Tuning a nanobody against SKIP4

The target is the Arabidopsis thaliana F-box/kelch-repeat protein SKIP4: MACIVEDPQRAGQSNETQIALISGVPDDISKSCLARVPREYHMAMKCVSRRWRDFVCSDEMCDYRNEFNLAESWIYALCRDISGGVFLHMLNPFSSRRSWKRINDYPYIPMREGMGFAVLGKRLFVLGGCGWLEDATDEIYCYDAAMNTWFDVVPPLSTKRCYFACETLDGKIIAIGGLGLNPNAKRTWDIYDPLTRTCKSCSDVNIVPEMEDSFVMDGRIYIRGGVGGSSTAVYSASSGIWERMDDDMASGWRGPAVVVAGDLYVLDQTFGAKLTMWCKDTRMWIHIGKLSQLVMKQPCRLVSIGNSIFVIGKDCSTVVIDVENVRKNKMNGVMVCSSIPKTWDDDIDVISCKSVAI

The starting binder is this nanobody, numbered sequentially along its chain: QVQLQESGGGLVQPGGSLRLSCAASGFTFSNYAMSWVRQAPGEGREWVSAISGSGGSTYYADSVKGRFTIARDNVKNTLYLLMDSLKSDDTAVYYCARSTYTWGYMFAFDIWGQGTQVTVSS

Computed backbone of the complex, before any changes:
Amino acid sequence: MACIVEDPQRAGQSNETQIALISGVPDDISKSCLARVPREYHMAMKCVSRRWRDFVCSDEMCDYRNEFNLAESWIYALCRDISGGVFLHMLNPFSSRRSWKRINDYPYIPMREGMGFAVLGKRLFVLGGCGWLEDATDEIYCYDAAMNTWFDVVPPLSTKRCYFACETLDGKIIAIGGLGLNPNAKRTWDIYDPLTRTCKSCSDVNIVPEMEDSFVMDGRIYIRGGVGGSSTAVYSASSGIWERMDDDMASGWRGPAVVVAGDLYVLDQTFGAKLTMWCKDTRMWIHIGKLSQLVMKQPCRLVSIGNSIFVIGKDCSTVVIDVENVRKNKMNGVMVCSSIPKTWDDDIDVISCKSVAI
Amino acid sequence: QVQLQESGGGLVQPGGSLRLSCAASGFTFSNYAMSWVRQAPGEGREWVSAISGSGGSTYYADSVKGRFTIARDNVKNTLYLLMDSLKSDDTAVYYCARSTYTWGYMFAFDIWGQGTQVTVSS
Repeated sequence: MACIVEDPQRAGQSNETQIALISGVPDDISKSCLARVPREYHMAMKCVSRRWRDFVCSDEMCDYRNEFNLAESWIYALCRDISGGVFLHMLNPFSSRRSWKRINDYPYIPMREGMGFAVLGKRLFVLGGCGWLEDATDEIYCYDAAMNTWFDVVPPLSTKRCYFACETLDGKIIAIGGLGLNPNAKRTWDIYDPLTRTCKSCSDVNIVPEMEDSFVMDGRIYIRGGVGGSSTAVYSASSGIWERMDDDMASGWRGPAVVVAGDLYVLDQTFGAKLTMWCKDTRMWIHIGKLSQLVMKQPCRLVSIGNSIFVIGKDCSTVVIDVENVRKNKMNGVMVCSSIPKTWDDDIDVISCKSVAI
Repeated sequence: QVQLQESGGGLVQPGGSLRLSCAASGFTFSNYAMSWVRQAPGEGREWVSAISGSGGSTYYADSVKGRFTIARDNVKNTLYLLMDSLKSDDTAVYYCARSTYTWGYMFAFDIWGQGTQVTVSS
């Protein structure tokens, strides 16, 4: 991670540079202790001192927590209200009182459609889209979940895009295809790396320009597009090559998808909510169960944490499904459902959901 | 009261030069890295240049490298941007900003100036 150089000799007289993180404790021991504090308390820790805030928000702390399996995943939902306003909600699924909380609006995110939503480390990216009476944009907005703030300057995409596939793979954000008034987005993809300020645009005549949905599995981006999801493609990051999707996999992908422990789950939303799982070994879709529309209003988005699938519908109304026993076989498992109340705000659509582990 | 105030913008022909100034007040200026950021019509904000608190390190976006020079006077609490060989693409509102957090080429600033317009046209 690179920063704009802070003055390392900032007066040498700064009390903050001379003050131990914890009085009487070497700093590397103090950092080990602070990194083990549960994420729900990190906001309070940032108020203790400037040194504590800098460490809590640092990549060093995030890397330590990941190395020692202390990272905690929280869920972020990109939402739109009835007026067209775009904003984020956040859920701490480990809290005793699980409720969605609205993150303060970023005053410069215009009312847009067809935006990408991706996570890179502890940072959430809102990419592209098109506004009313506007062509597609290459603008990117970024929220840092550790700092709890929006960046003011974010390098743009190489290509203006809306209604495109957008996923993170191998530490880069990949924006693929798109629809709308920007013909340059068709059959192209951007490989975006904000750390090095590189954004390469590539093209392939085999890319379907109408993108509907995508997911990442086993180092690959799976894409569904066209009318009724009739077109599919697979991008392999390691080879940079477009591959053909398994026809049997493609035929059952009829709704939002999520990957849990390497297994693909899809919620078929056509005439009810039917959860299915792709079994790699047999190359078949397995029917897991049905969710009542009385408890879940469509459209829905899926995100996973551990062996739990969070099904997030209108107003962020959420059902939690434990698939650990389901993965062992329906005959030996029970699908456990719990729910999280909708947000206090009414009439909110969920555009996309991602988890951020810190 | 922490404030940043830009001046020195204007209309200039391609190939011309301008010097922008940013007067800082209400904080210990030399303790903070500072940046110039610009925003062209209909576009997002673009980071232009940064300078360390002491002035010992300077950084430039590729689009302005070799043409623009950032400088600071820590006695007068003033940040400068010397712009040479101006192009029509340099037309934008230029802002002075105090850095609070960075990651790669992404910047968060806690204090902004009001901006000064630079227009390059024949």

Every structure and outcome here is a computed prediction, not a measurement.

What happens with S54P in the binder's CDR2 loop and W103H in CDR3? Ser54 has no lasting contact, while Trp103 lies against the target's Leu120, Arg123, Phe151, Pro194 and Leu195. The modelled interface deteriorates sharply, and the starting design remains the incumbent. No reliable pose emerges. A smaller, more polar histidine probably fills that largely hydrophobic patch poorly, though the proline may contribute.

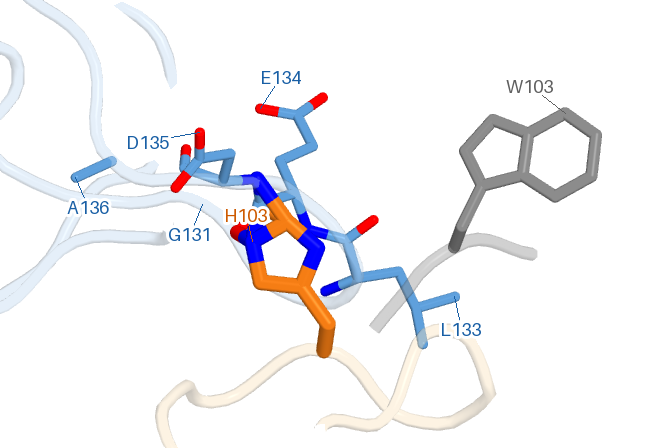
W103H, with the old side chain overlaid in gray, the new one in orange, and target residues including Leu133, Glu134 and Asp135 in blue. Only one of the repeated predictions is pictured each time, with dashes for its possible hydrogen bonds; a bond that most other predictions lack is treated as absent in the text.

How about A33S in CDR1, with T100V and T102E in CDR3? Of the old residues, only Thr102 reaches the target, grazing Phe151. The prediction is essentially unchanged. In a shifted pose, Ser33 and Glu102 meet target Arg10, the latter through a salt bridge, and Val100's backbone hydrogen-bonds to target Gln9. Binder Ala108 leaves Phe151, perhaps offsetting those gains.

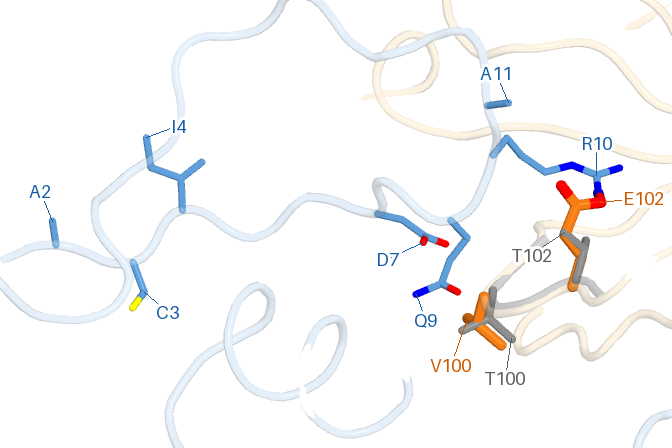
T102E and T100V near target Asp7, Gln9 and Arg10.

What if T102E, again replacing that light touch on Phe151, comes with A33E at the contact-free Ala33? The modelled interface holds level, so the incumbent stays. Glu102 now pairs with target Arg197, but binder Tyr101 loses its hydrogen bonds to target Arg123 and Asp144, plausibly an even trade.

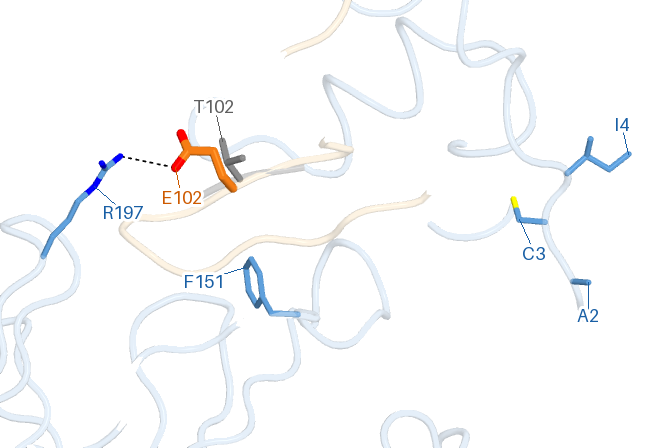
T102E with target Phe151 and Arg197.

And if the same Thr102 swap, T102E, accompanies S99A, at a CDR3 serine with no regular partner? This round is computed to be slightly favorable, and both swaps carry forward. Neither new residue holds a contact, so the benefit may be indirect: the pose shifts, bringing binder Tyr32 to target Arg50 and binder Met106 to target Pro155.

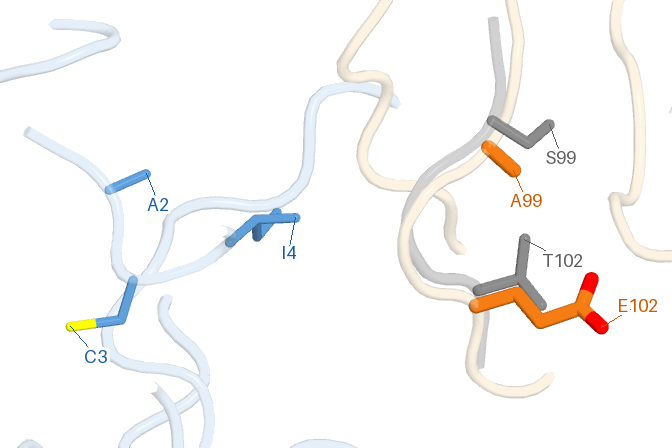
T102E and S99A beside target Ala2, Cys3 and Ile4.

What do A99S and Y105F do in CDR3? Ala99 has no partner, whereas Tyr105 rests on target Pro155, Thr196 and Arg197. Predicted stability hardly moves, and neither swap is kept. Phe105 lies against target Ile4, Pro155 and Leu195 and bonds backbone to backbone with Pro194, suggesting that either aromatic ring can serve here.

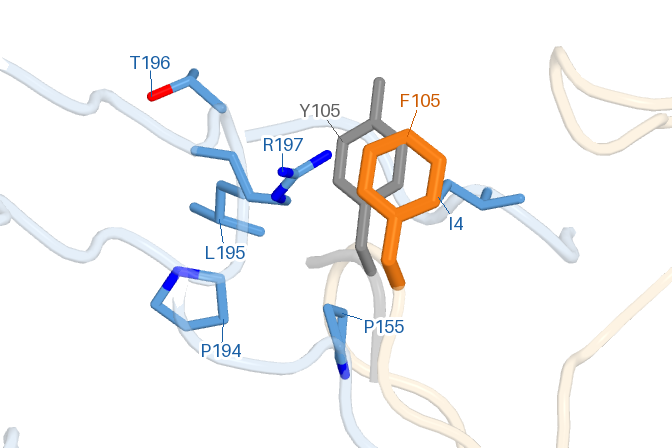
Y105F among target Ile4, Pro155, Pro194 and Leu195.

Does combining Y32H, A50S and A99S, across all three loops, matter? Tyr32 leans on and hydrogen-bonds to target Arg50, while neither binder alanine is engaged. The combination is computed to be neutral and is set aside. His32 bonds instead to the backbone of target Gly12, which Ser99 brushes, and Ser50 finds no partner. One polar contact seems to substitute for another.

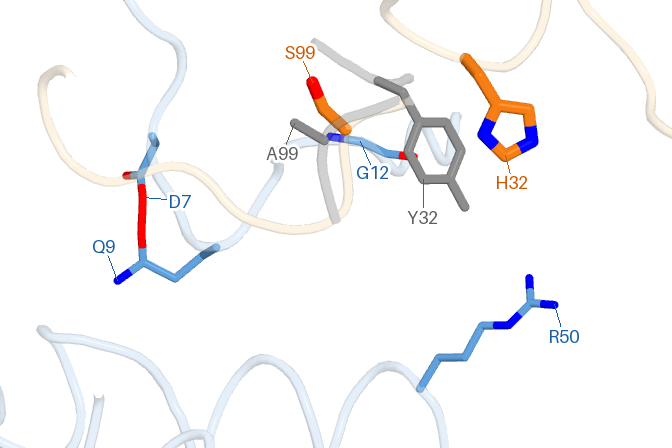
Y32H and A99S with target Gly12 and Arg50.

What does A33E do alone, given that Ala33 still has no steady contact? The modelled interface is about as good as before, leaving the incumbent in place. Glu33 hydrogen-bonds to the backbone of target Ala2, but the pose moves and binder Tyr101 exchanges its bond to target Arg123 for one to Thr149. The changes may simply cancel.

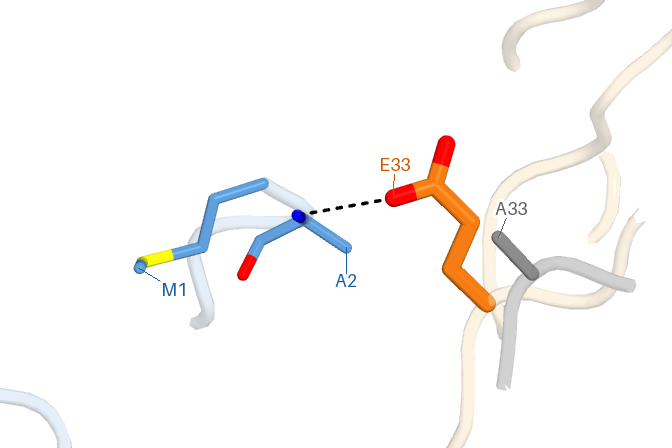
A33E beside target Met1 and Ala2.

Where do A33Q and A99S lead, when neither alanine holds on to the target? They are predicted to stabilize the complex slightly, giving a new incumbent that differs from the start by A33Q and T102E. The pose shifts, but neither new residue finds a partner, so the contacts do not explain the gain.

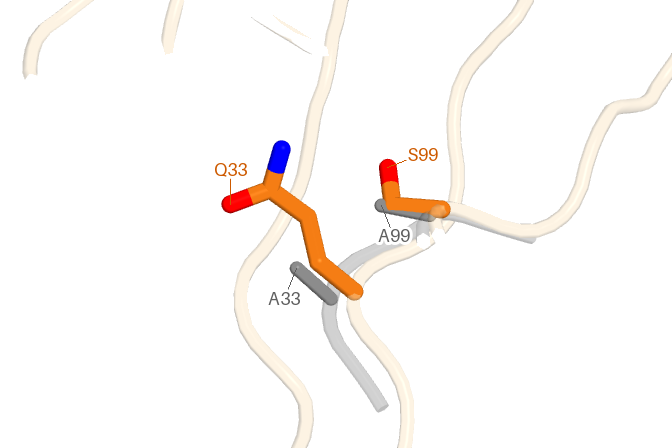
A33Q and A99S, with no target residue near enough to draw.

What comes of Y101E, E102L, M106W and F107M together in CDR3? Tyr101 bonds to target Arg123 and Asp144 and covers Met147 and Phe151, which Glu102 grazes. Met106 nestles among target Phe125, Cys142, Phe151, Val154, Pro155 and Pro194, while Phe107 pairs its backbone with target Asp152 and Val153. This round is computed to be strongly unfavorable and is discarded. With no trustworthy pose, the cause is uncertain: tryptophan may overfill the methionine's pocket, and glutamate may repel Asp144.

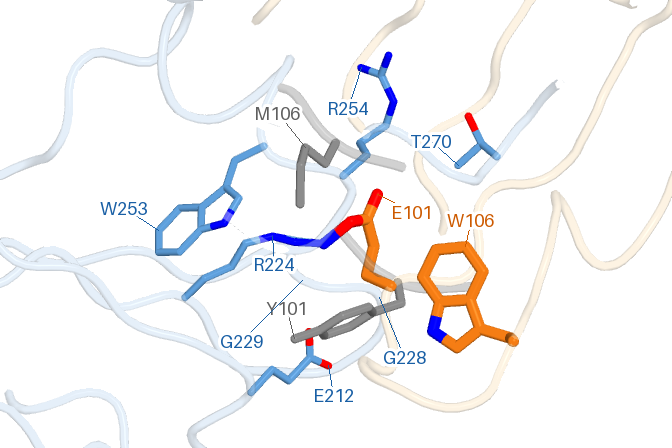
Y101E and M106W, with the old binder overlaid on the new pose, near target Arg224, Trp253 and Arg254.

How does the set Y32H, Y105F, F107Y and A108M fare? Tyr32 skims target Arg50, Tyr105 lies along target Pro194 to Arg197, Phe107 holds its backbone pairing, and Ala108 touches target Phe151. The modelled interface improves, and all four swaps join the incumbent. Met108 reaches across target Met147, Thr149 and Phe151, Phe105 and Tyr107 preserve the backbone bonds, and His32 is free. Binder Arg45 also regains a salt bridge to target Asp152. Extra hydrophobic coverage by the longer methionine is an appealing explanation, but no variant isolates it.

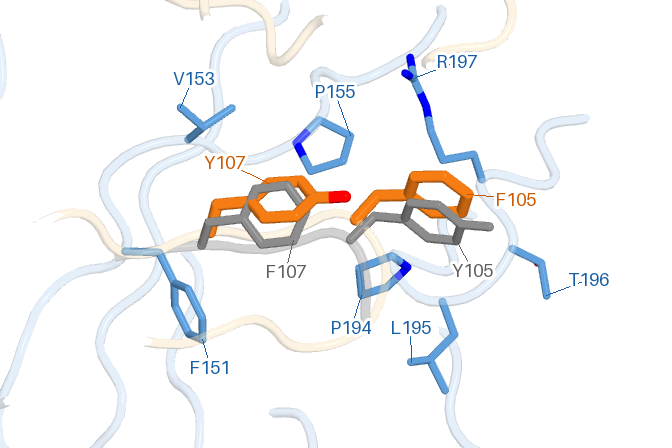
Y105F and F107Y with target Val153, Pro155 and Pro194.

What about moving a hydroxyl, with Y101F and F105Y? Tyr101 bonds to target Arg123 and rests on Met147 and Phe151, while Phe105 sits against target Pro155 and Pro194 to Arg197. The pair is predicted to destabilize the complex and is dropped. Both rings keep their packing in a shifted pose, but the Arg123 bond disappears, as does binder Arg45's salt bridge. These losses may matter together, although the Arg123 bond vanishes in the third and seventh rounds at no net cost.

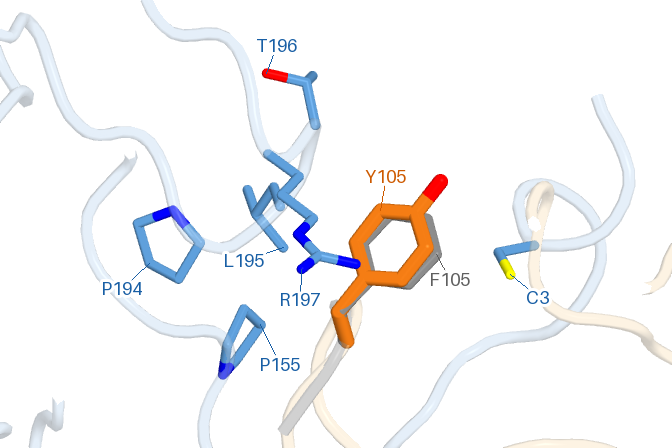
F105Y among target Cys3, Pro155, Leu195 and Arg197.

What follows from R98V, T100F and F105D in CDR3? Arg98 has no stable target contact, Thr100 brushes target Glu6, and Phe105 covers the patch around target Pro155 and Leu195. The result is computed to be highly unfavorable, so the incumbent stands. No dependable pose is found. A short, charged aspartate is probably a poor replacement for the ring, though the other swaps could also distort the loop.

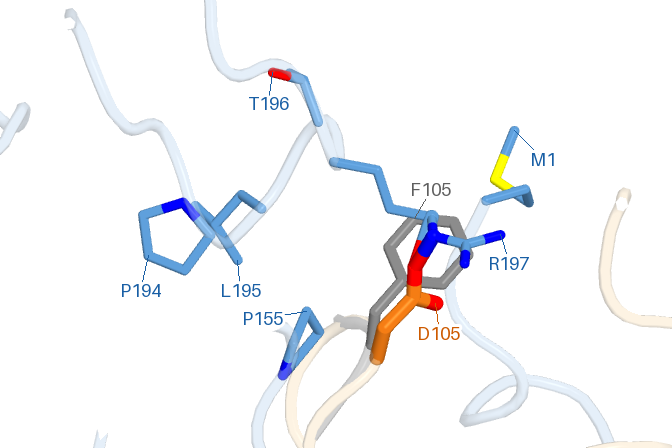
F105D with target Pro155, Leu195 and Arg197.

How do S52T in CDR2 and T100M and M106H in CDR3 play out? Ser52 is unengaged, Thr100 still skims target Glu6, and Met106 fills the pocket around target Phe125 and Val154. The modelled interface deteriorates severely, and the swaps are rejected. The binder again lacks a convincing pose. Polar, rigid histidine likely suits this greasy pocket less than flexible methionine, though it is never tested alone.

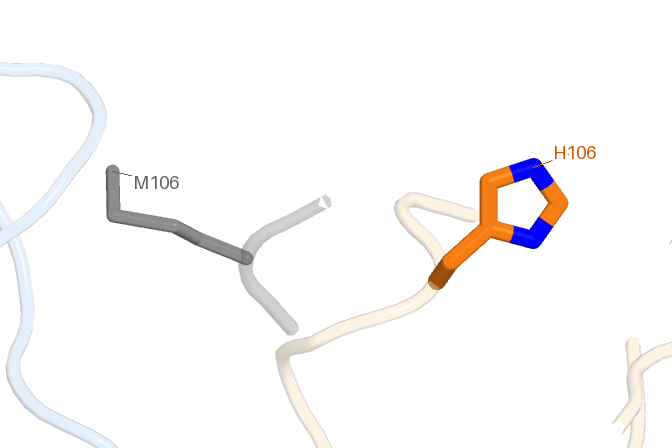
M106H, with the old binder overlaid on the new pose and no target residue within drawing range.

What is the effect of Q33E, S57D, E102K and F105Y? Gln33, Glu102 and CDR2's Ser57 have no steady partners, while Phe105 occupies its patch by target Leu195. These swaps are predicted to stabilize the complex and are all kept. Tyr105 retains the ring's contacts, and Lys102 settles against target Glu6. Lysine's positive charge may suit that acidic neighbour, but Glu33 and Asp57 also bring negative charges near it, so the credit is uncertain.

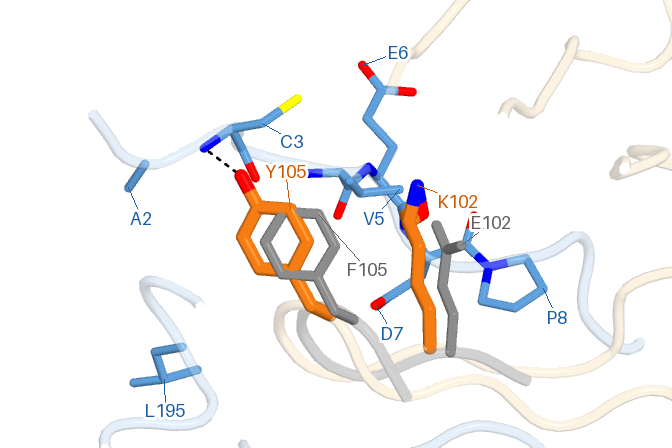
F105Y and E102K with target Glu6, Asp7 and Leu195.

That design is the best overall, with a confident modelled interface that is computed to be far more favorable than the starting one. It carries Y32H, A33E, S57D, T102K, F107Y and A108M: QVQLQESGGGLVQPGGSLRLSCAASGFTFSNHEMSWVRQAPGEGREWVSAISGSGGDTYYADSVKGRFTIARDNVKNTLYLLMDSLKSDDTAVYYCARSTYKWGYMYMFDIWGQGTQVTVSS

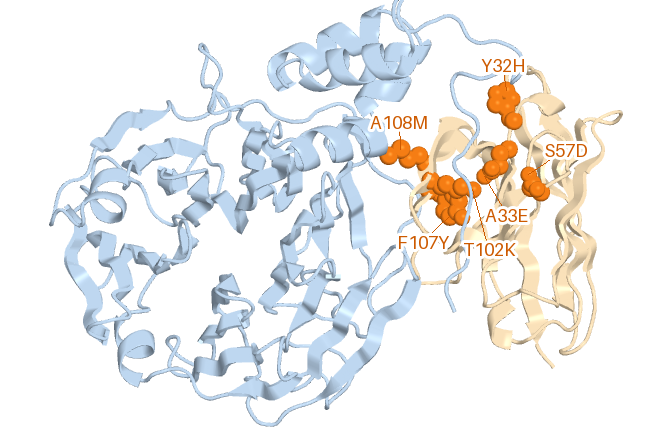
The final complex, with the target in pale blue, the binder in pale orange and side chains that differ from the start as orange spheres.

Against SKIP4, the predictions favor a hydrophobic CDR3 spread around target Phe151. On the binder, that means tyrosine at 101, tryptophan at 103, either tyrosine or phenylalanine at 105, and flexible methionine at 106 and probably 108. Aromatic residues at 107 and 109 supply backbone bonds along the target's Asp152 and Val153 stretch, supported by framework Val37, Arg45 and Trp112. Binder positions 33, 99 and 102 tolerate more variety, and new contacts with the target's N-terminal segment do not reliably help. The predictions argue against putting acidic residues at 101 or 105, histidine at 103 or 106, or a bulky tryptophan at 106, with the caution that each is seen only alongside other swaps.